# Mutating a minibinder against an Agaricomycetes DRBM domain-containing protein

The target is a DRBM domain-containing protein from Agaricomycetes.

Target sequence: MSKTGGTSGLNNYLQNNGLLSALSWKDSTSGPRNAPTWTSVCKINGEERGTGTGTHKHIARDNAADAALKSLTEESAS

Starting binder: SERREEVIGDILDLAYDKLEKAALKISSEEFQKAYKLIDSVARLSDEERRAAFEEYAASVSPELAKVILEIGRDFEEGLAKA

Predicted structure:
């Protein structure tokens, strides 16, 4: 399907730019243990590029990846 | 059920973590296809999901096949406990 967003889209972008090995994540939880809120930060070469939240880690990471993609593509377009 | 959906989410977290660890060893196309497959089969019956994972694993490299089949077992074990 589309490769325009989320973790799949970010992986595609980074691989095409030789940067996939520079990707790392910082994941954390807050709130009740039985219903935690996940926060994920996407880092490229150690720099924070996007942050997202969700009810599960993969959701938070998809949102963080969307933010990172937006940041990376806006930087290169300028 | 709400409990089953929560467990499916937990298993998806584990599955995507394992796929992410393999990302450096597979193409972007393989990663995207595997990611989509995992999402699409999560709520199928055990038999249908097992068949889908086995069929896909037979069509990919041995390294990705091992990861896919491991994920399939995680679904079976995780949902059996729910």
């Amino acid at each position: 399907m589309s490769k325009t967003g989320g973790t799949s889209g970010l992986n595609n972008y980074l691989q095409n730019n030789g940067l996939l090995s520079a990707l790392s994540w910082k994941d954390s939880t807050s709130g009740p243990r039985n219903a935690p809120t996940w926060t994920s930060v996407c880092k490229i070469n150690g720099e924070e590029r996007g942050t997202g939240t969700g009810t599960h880690k993969h959701i938070a990471r998809d949102n963080a990846a969307d933010a990172a993609l937006k940041s990376l593509t806006e930087e290169s377009a300028s | 059920s709400e409990r089953r959906e929560e467990v499916i989410g937990d298993i998806l977290d584990l599955a995507y973590d394992k796929l992410e660890k393999a990302a450096l060893k597979i193409s972007s196309e393989e990663f995207q296809k595997a990611y989509k497959l995992i999402d699409s089969v999560a709520r199928l019956s055990d038999e249908e999901r097992r068949a889908a994972f086995e069929e896909y694993a037979a069509s990919v490299s041995p390294e990705l096949a091992k990861v896919i089949l491991e994920i399939g077992r995680d679904f079976e074990e995780g949902l059996a406990k729910a």

All structures and binding outcomes here are computed predictions, not measurements.

## Helix 1 and its surroundings

How does the binder mutant Glu2Pro fare against the target, compared with the starting design?

Prediction: It fares better and becomes the current lead. Neither residue at position 2 keeps a contact with the target, but the pose shifts. The binder's Gln32 and Lys36 settle against target Asn11 and Ser8, while its Leu24 leaves target Leu20 and its Ser28 loses hydrogen bonds to target Asn12 and Gln15. Proline often suits the start of a helix, though these contacts do not explain the gain.

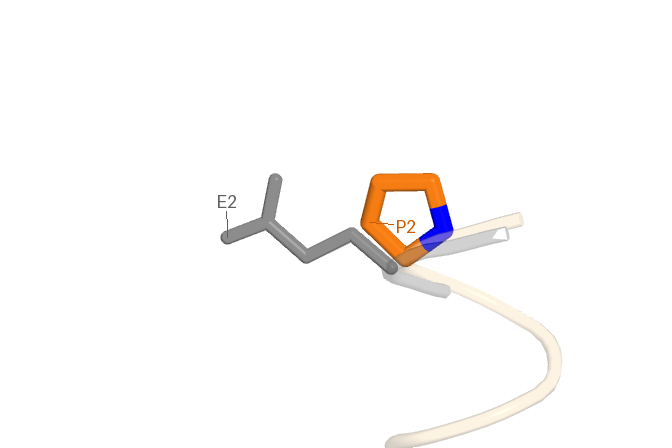
Glu2Pro, with the old binder laid onto the new pose, the old side chain gray and the new one orange; target residues, otherwise blue, are too distant to appear. These views use one predicted model apiece and draw its polar contacts as dashes; the description keeps to bonds found in a majority of the models.

If the binder carried Gly9Gln + Asp13Tyr + Arg43Leu, would its predicted binding get stronger?

Prediction: No, it would weaken greatly, leaving no reliable pose. In the lead, Asp13 hydrogen-bonds to target His58 and to the backbone of target Lys57 and His58, a network tyrosine is unlikely to reproduce. The other mutations may contribute, since binder Gly9 grazes target His56 and His58, and binder Arg43 rests on target Met1.

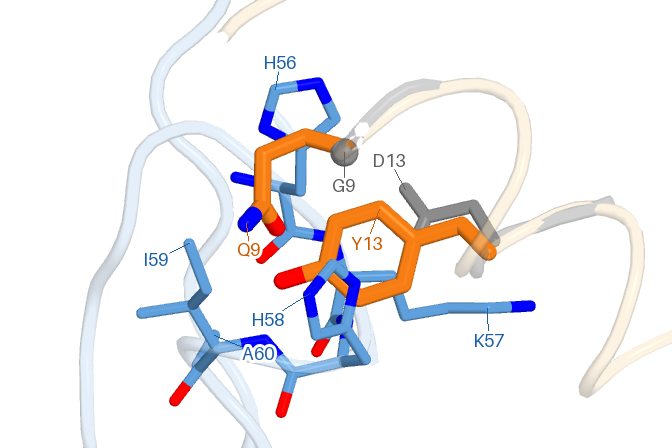
Asp13Tyr and Gly9Gln, laid onto the earlier pose beside target His56, Lys57 and His58.

Does Glu6Ser + Leu12His + Asp17Leu retain, exceed or fall short of the current lead's modelled binding?

Prediction: It falls far short and cannot be placed with confidence. The lead's Glu6 makes a backbone hydrogen bond to target His56, its Leu12 lies against target His58, and its Asp17 forms a salt bridge with target Lys57. Losing that charge pair is plausibly costly, but the three mutations cannot be separated.

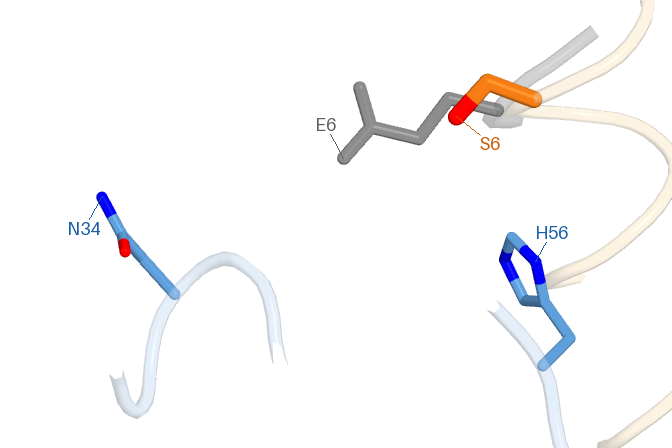
Glu6Ser, laid onto the earlier pose near target Asn34 and His56.

Is Glu20Leu positive, negative or null for predicted affinity?

Prediction: Strongly positive, most likely, and this mutant becomes the current lead. Binder Glu20 forms a salt bridge with target Arg61, whereas leucine only brushes target Thr7, Trp25 and Arg61. The pose shifts: binder Asp17 pairs with Arg61, binder Leu24 meets target Leu20 and Ser21, and binder Gln32 and Lys36 release target Asn11 and Ser8. Removing a competing acid may let helix 1 sit better.

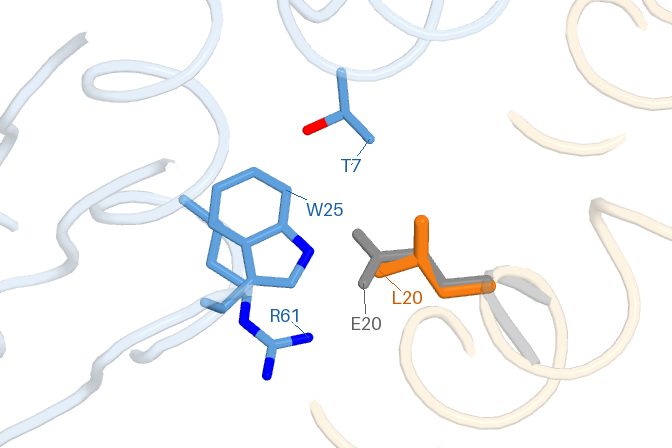
Glu20Leu near target Thr7, Trp25 and Arg61, with the old binder laid onto the new pose.

## The two helices, from target Thr7 to Asp62

How does Leu24Gly + Tyr35Lys + Glu63Val fare compared with the current lead?

Prediction: It fares far worse, with no dependable pose. Glycine removes the side chain that covers target Leu20 and Ser21 and may loosen helix 1. Lysine replaces a ring that lies on target Thr7 and Ser8 and hydrogen-bonds to target Asp62. Either loss could matter, while binder Glu63, on helix 4, has no lasting target contact.

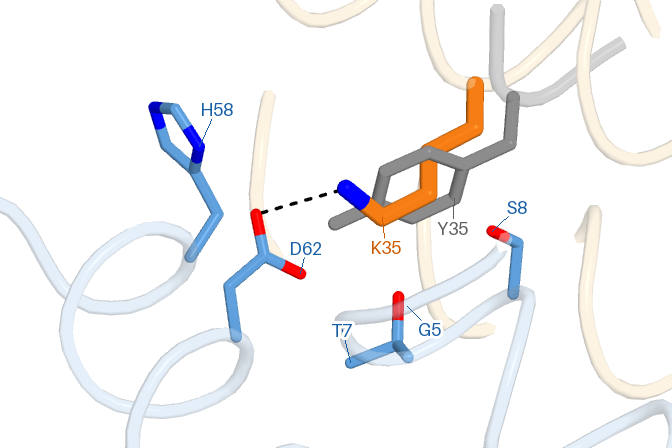
Tyr35Lys with target Thr7, Ser8, His58 and Asp62.

Would Arg4Glu + Gly9Phe + Asp10Glu strengthen modelled binding?

Prediction: No, it would weaken sharply. The new Phe9 leans on target His56 and Ile59, and binder Leu20 on target Arg61. However, binder positions 6 and 10 lose their hydrogen bonds to His56, and the added packing apparently fails to compensate. Position 4 has no steady contact before or after.

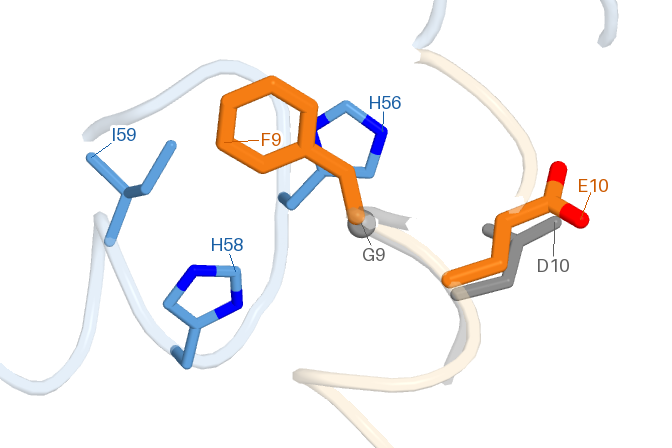
Gly9Phe and Asp10Glu beside target His56, His58 and Ile59.

Does Leu12Gln retain, exceed or fall short of the current lead's predicted binding?

Prediction: It retains it, and the lead keeps leucine. Glutamine still lies against target His58 and adds a hydrogen bond to it. That bond may only repay the cost of drawing a polar group out of water.

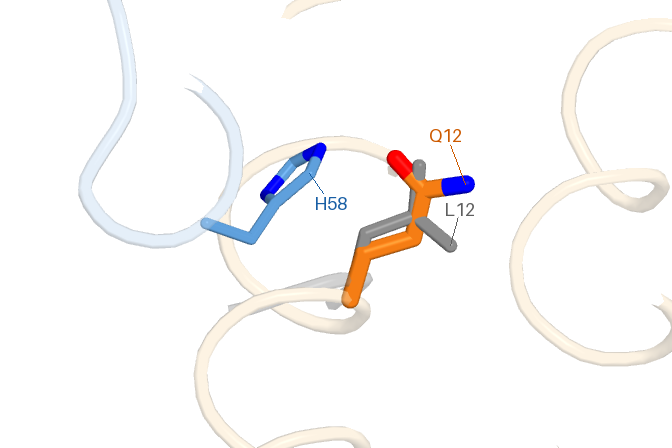
Leu12Gln beside target His58.

Is Leu12Ser + Phe31Leu + Lys36Asn positive, negative or null for computed affinity?

Prediction: Strongly negative, most likely, and no convincing pose emerges. Two packing side chains shrink: binder Leu12, on target His58, and binder Phe31, across target Thr7, Ser8 and Asn11. Since the lead's Lys36 has no steady partner, reduced packing is the likelier cause.

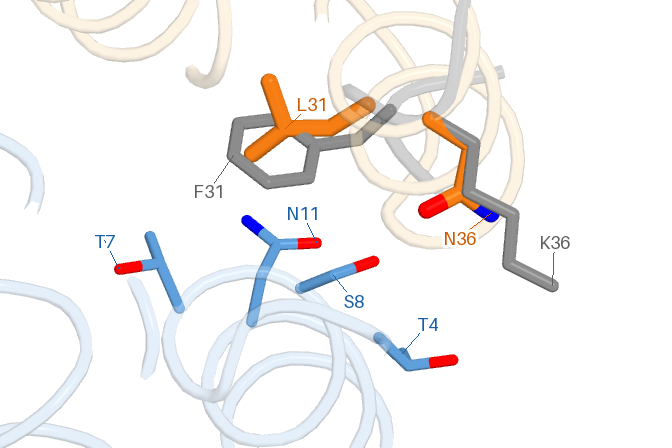
Phe31Leu and Lys36Asn, laid onto the earlier pose near target Thr4, Thr7, Ser8 and Asn11.

How does Leu12Ser + Phe31Asn + Tyr35Ser fare relative to the current lead?

Prediction: It fares much worse, and its placement is uncertain. Helix 2 loses both rings that cover target Thr7 and Ser8, while helix 1 loses the leucine on target His58. Although this target surface is polar, small polar side chains probably cannot fill the space or reach target Asp62.

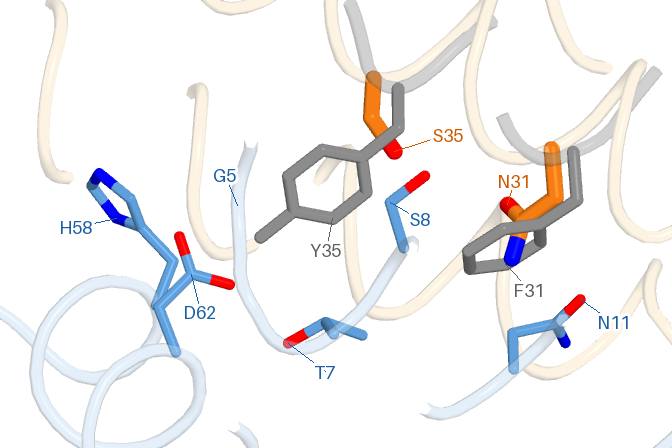
Phe31Asn and Tyr35Ser, laid onto the earlier pose near target Thr7, Ser8, Asn11 and Asp62.

If the binder carried Leu20Gln + Gln32Glu + Ala82Val, would its predicted binding get stronger?

Prediction: Yes, and all three mutations enter the current lead. Gln20 keeps leucine's light contacts and also grazes target Leu23. Position 32 trades packing against target Asn12 for a slight touch on target Ser8, binder Phe31 leaves target Thr7, and position 82 still has no steady partner. These contacts offer no clear reason for the gain.

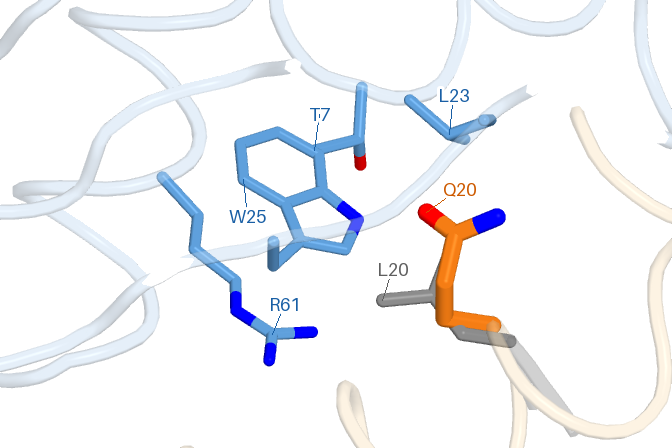
Leu20Gln with target Thr7, Leu23, Trp25 and Arg61.

## Around target His56, His58 and Ser8

Does Glu6Lys + Leu12Arg + Glu32Gly retain, exceed or fall short of the current lead's modelled binding?

Prediction: It falls short. The three positions keep their contacts with target His56, His58 and Ser8, and Lys6 also brushes target Asn34. Binder Asp10 even gains a backbone hydrogen bond to His56, and binder Phe31 regains target Thr7. The cause may lie beyond contacts, in added positive charge near a basic patch or a glycine that loosens helix 2.

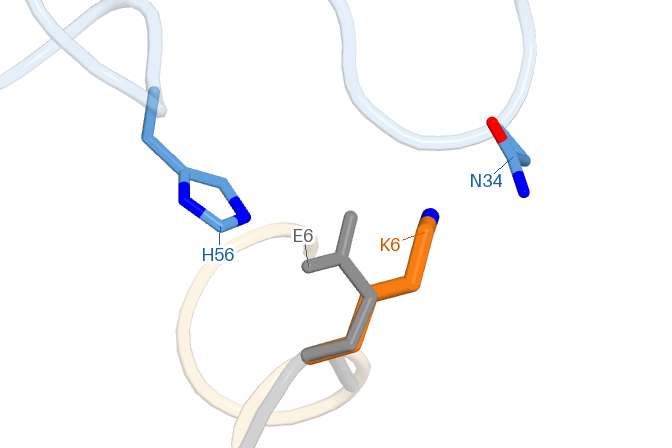
Glu6Lys near target Asn34 and His56.

Is Phe31Arg positive, negative or null for expected affinity?

Prediction: Strongly negative, most likely, with no trustworthy pose. The lead's Phe31 rests against Ser8 and Asn11 on a target helix. This single mutation suggests that a flexible, charged side chain cannot stand in for the flat ring there.

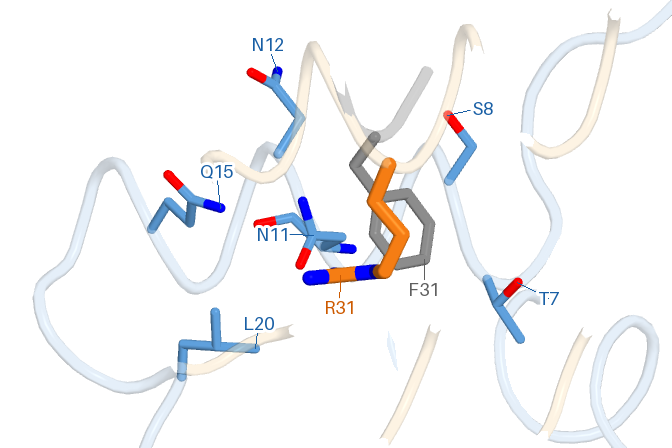
Phe31Arg, laid onto the earlier pose near target Thr7, Ser8, Asn11 and Gln15.

How does Asp13Leu fare compared with the current lead?

Prediction: It fares far worse and finds no reliable placement. Asp13 nestles against target His56 and Lys57, hydrogen-bonding to target His58 and the backbone of Lys57 and His58. Leucine has a similar branched shape but no side-chain acceptors, so those bonds appear to be the anchor.

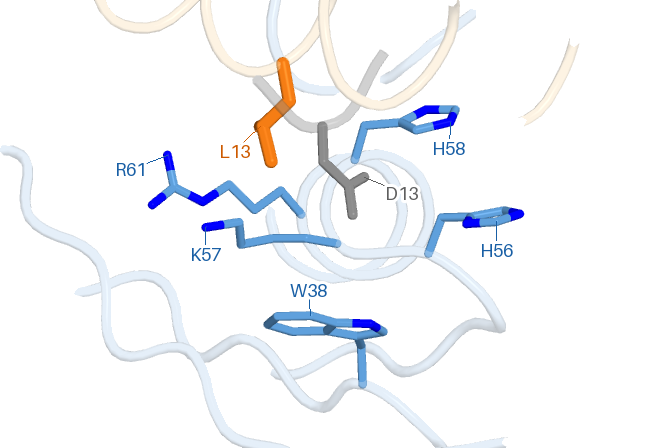
Asp13Leu with target Trp38, His56, Lys57, His58 and Arg61.

Would Leu12Met + Tyr16Phe + Ile26Trp strengthen predicted binding?

Prediction: No, it would weaken instead. Positions 12 and 16 still press on target His58, and loop position 26 keeps its backbone hydrogen bond to target Gln15. Binder Phe31 and Glu32 add packing against target Thr7 and Ser8, so the contacts leave the decline unexplained.

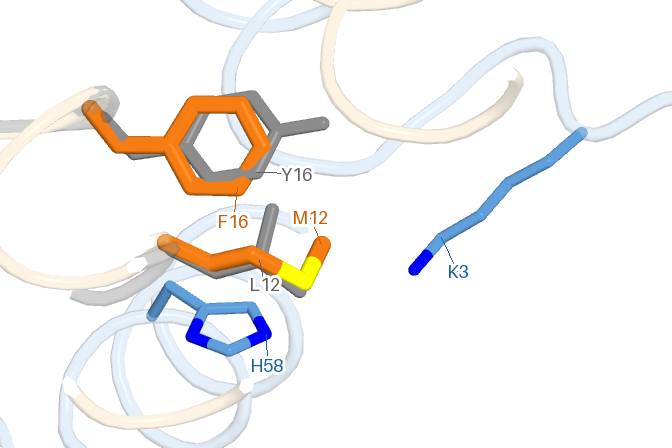
Tyr16Phe and Leu12Met with target Lys3 and His58.

Does Glu6Arg retain, exceed or fall short of the current lead's computed binding?

Prediction: It retains it, and the lead keeps glutamate. Glu6 only skims target His56, whereas in the mutant both Arg6 and Asp10 make backbone hydrogen bonds to it. Such bonds need no particular side chain, which may be why reversing the charge matters little.

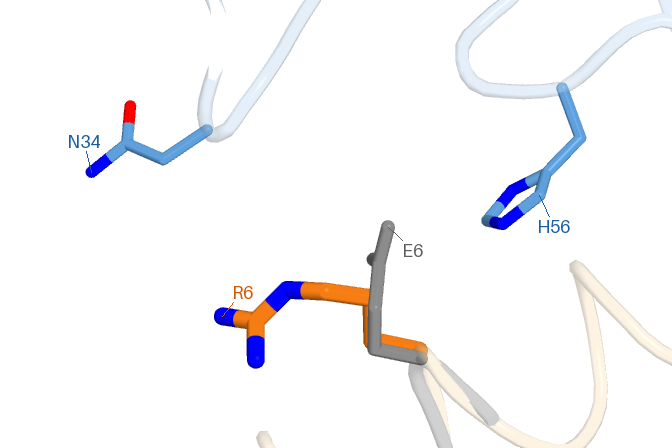
Glu6Arg near target Asn34 and His56.

Is Gly9Tyr + Leu12Asn + Asp13Glu positive, negative or null for predicted affinity?

Prediction: Negative, most likely. Tyr9 leans on target His56, but binder Asp10 loses its hydrogen bond there, and Asn12 lets go of target His58. Glu13 keeps the bonds to His58 but not to the backbone of target Lys57, perhaps because it is longer. On helix 2, Phe31 and Glu32 gain packing while Tyr35 leaves target Ser8. The thinner network on helix 1 plausibly accounts for the decline.

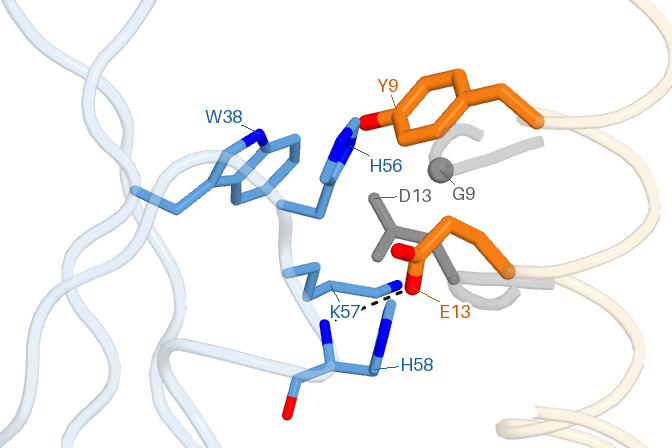
Asp13Glu and Gly9Tyr with target Trp38, His56, Lys57 and His58.

## Helix 2 and its neighbours

How does Leu12Glu + Tyr16Phe + Ser28Glu fare relative to the current lead?

Prediction: It fares much worse, without a credible pose. The lead's small Ser28 hydrogen-bonds to target Asn12 and makes a backbone bond to target Gln15, so glutamate may crowd that spot. The mutations at 12 and 16 also alter the packing around target His58 and could share the blame.

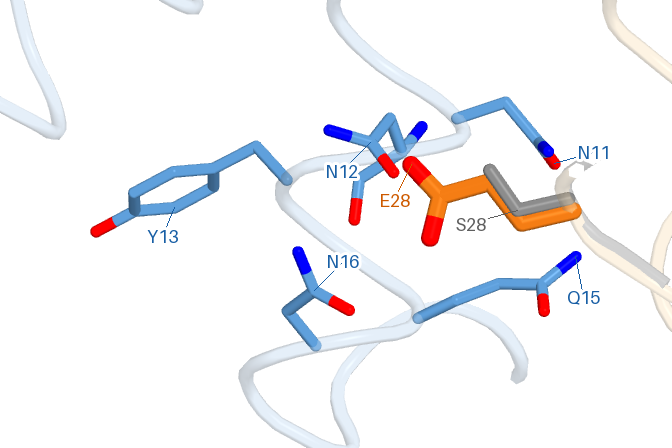
Ser28Glu, laid onto the earlier pose near target Asn11, Asn12, Gln15 and Asn16.

If the binder carried Asp10Leu + Phe31Tyr + Glu32Asp, would its modelled binding get stronger?

Prediction: No, it would stay about the same, and the lead is unchanged. Leu10 gives up the hydrogen bond to target His56. Tyr31 preserves the ring's contacts and adds packing and a hydrogen bond with target Thr7, while Asp32 bonds to target Thr4 and Ser8. Gains and losses may cancel, or each may be small.

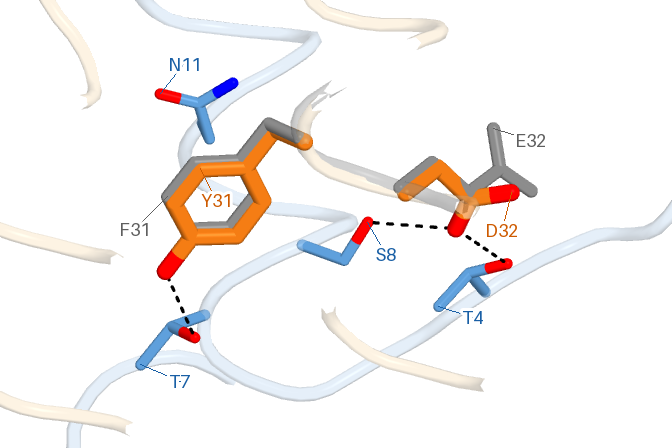
Phe31Tyr and Glu32Asp with target Thr4, Thr7, Ser8 and Asn11.

## The whole interface

The best design carries Glu2Pro + Glu20Gln + Gln32Glu + Ala82Val and is predicted to bind far better than the start, with a confidently modelled interface.

Its sequence: SPRREEVIGDILDLAYDKLQKAALKISSEEFEKAYKLIDSVARLSDEERRAAFEEYAASVSPELAKVILEIGRDFEEGLAKV

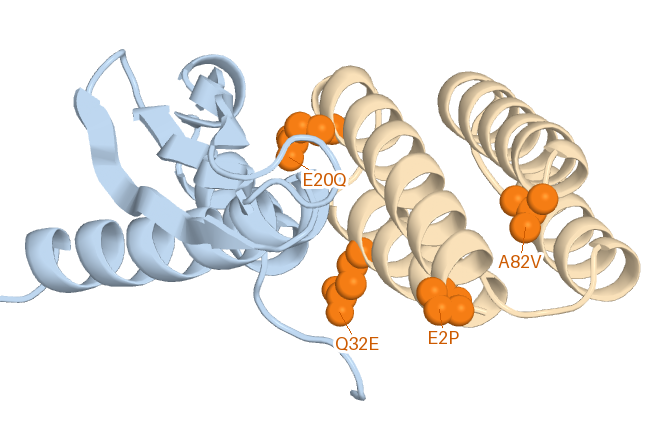
The final complex, with the target pale blue, the binder pale orange and side chains that differ from the start as orange spheres.

On binder helix 1, the predictions favor aspartate at 13 to grip the backbone of target Lys57 and His58, and an acid at 17 to pair with target Lys57 and Arg61. Binder Tyr16 and leucine or glutamine at 12 cover target His58, while binder Leu24 covers target Leu20 and Ser21. Position 20 does better uncharged, even at the cost of a salt bridge, and proline is favored at 2.

On helix 2, they favor a small serine at 28 near target Asn12 and Gln15, an aromatic ring at 31 over target Ser8 and Asn11, and tyrosine at 35 to reach target Asp62. They argue most directly against leucine at 13 and arginine at 31. Bulk at 9, smaller side chains at 12, 24, 31 or 35, and replacing binder Tyr16, Asp17 or Ser28 also look unfavorable, although that evidence comes only from combined mutations.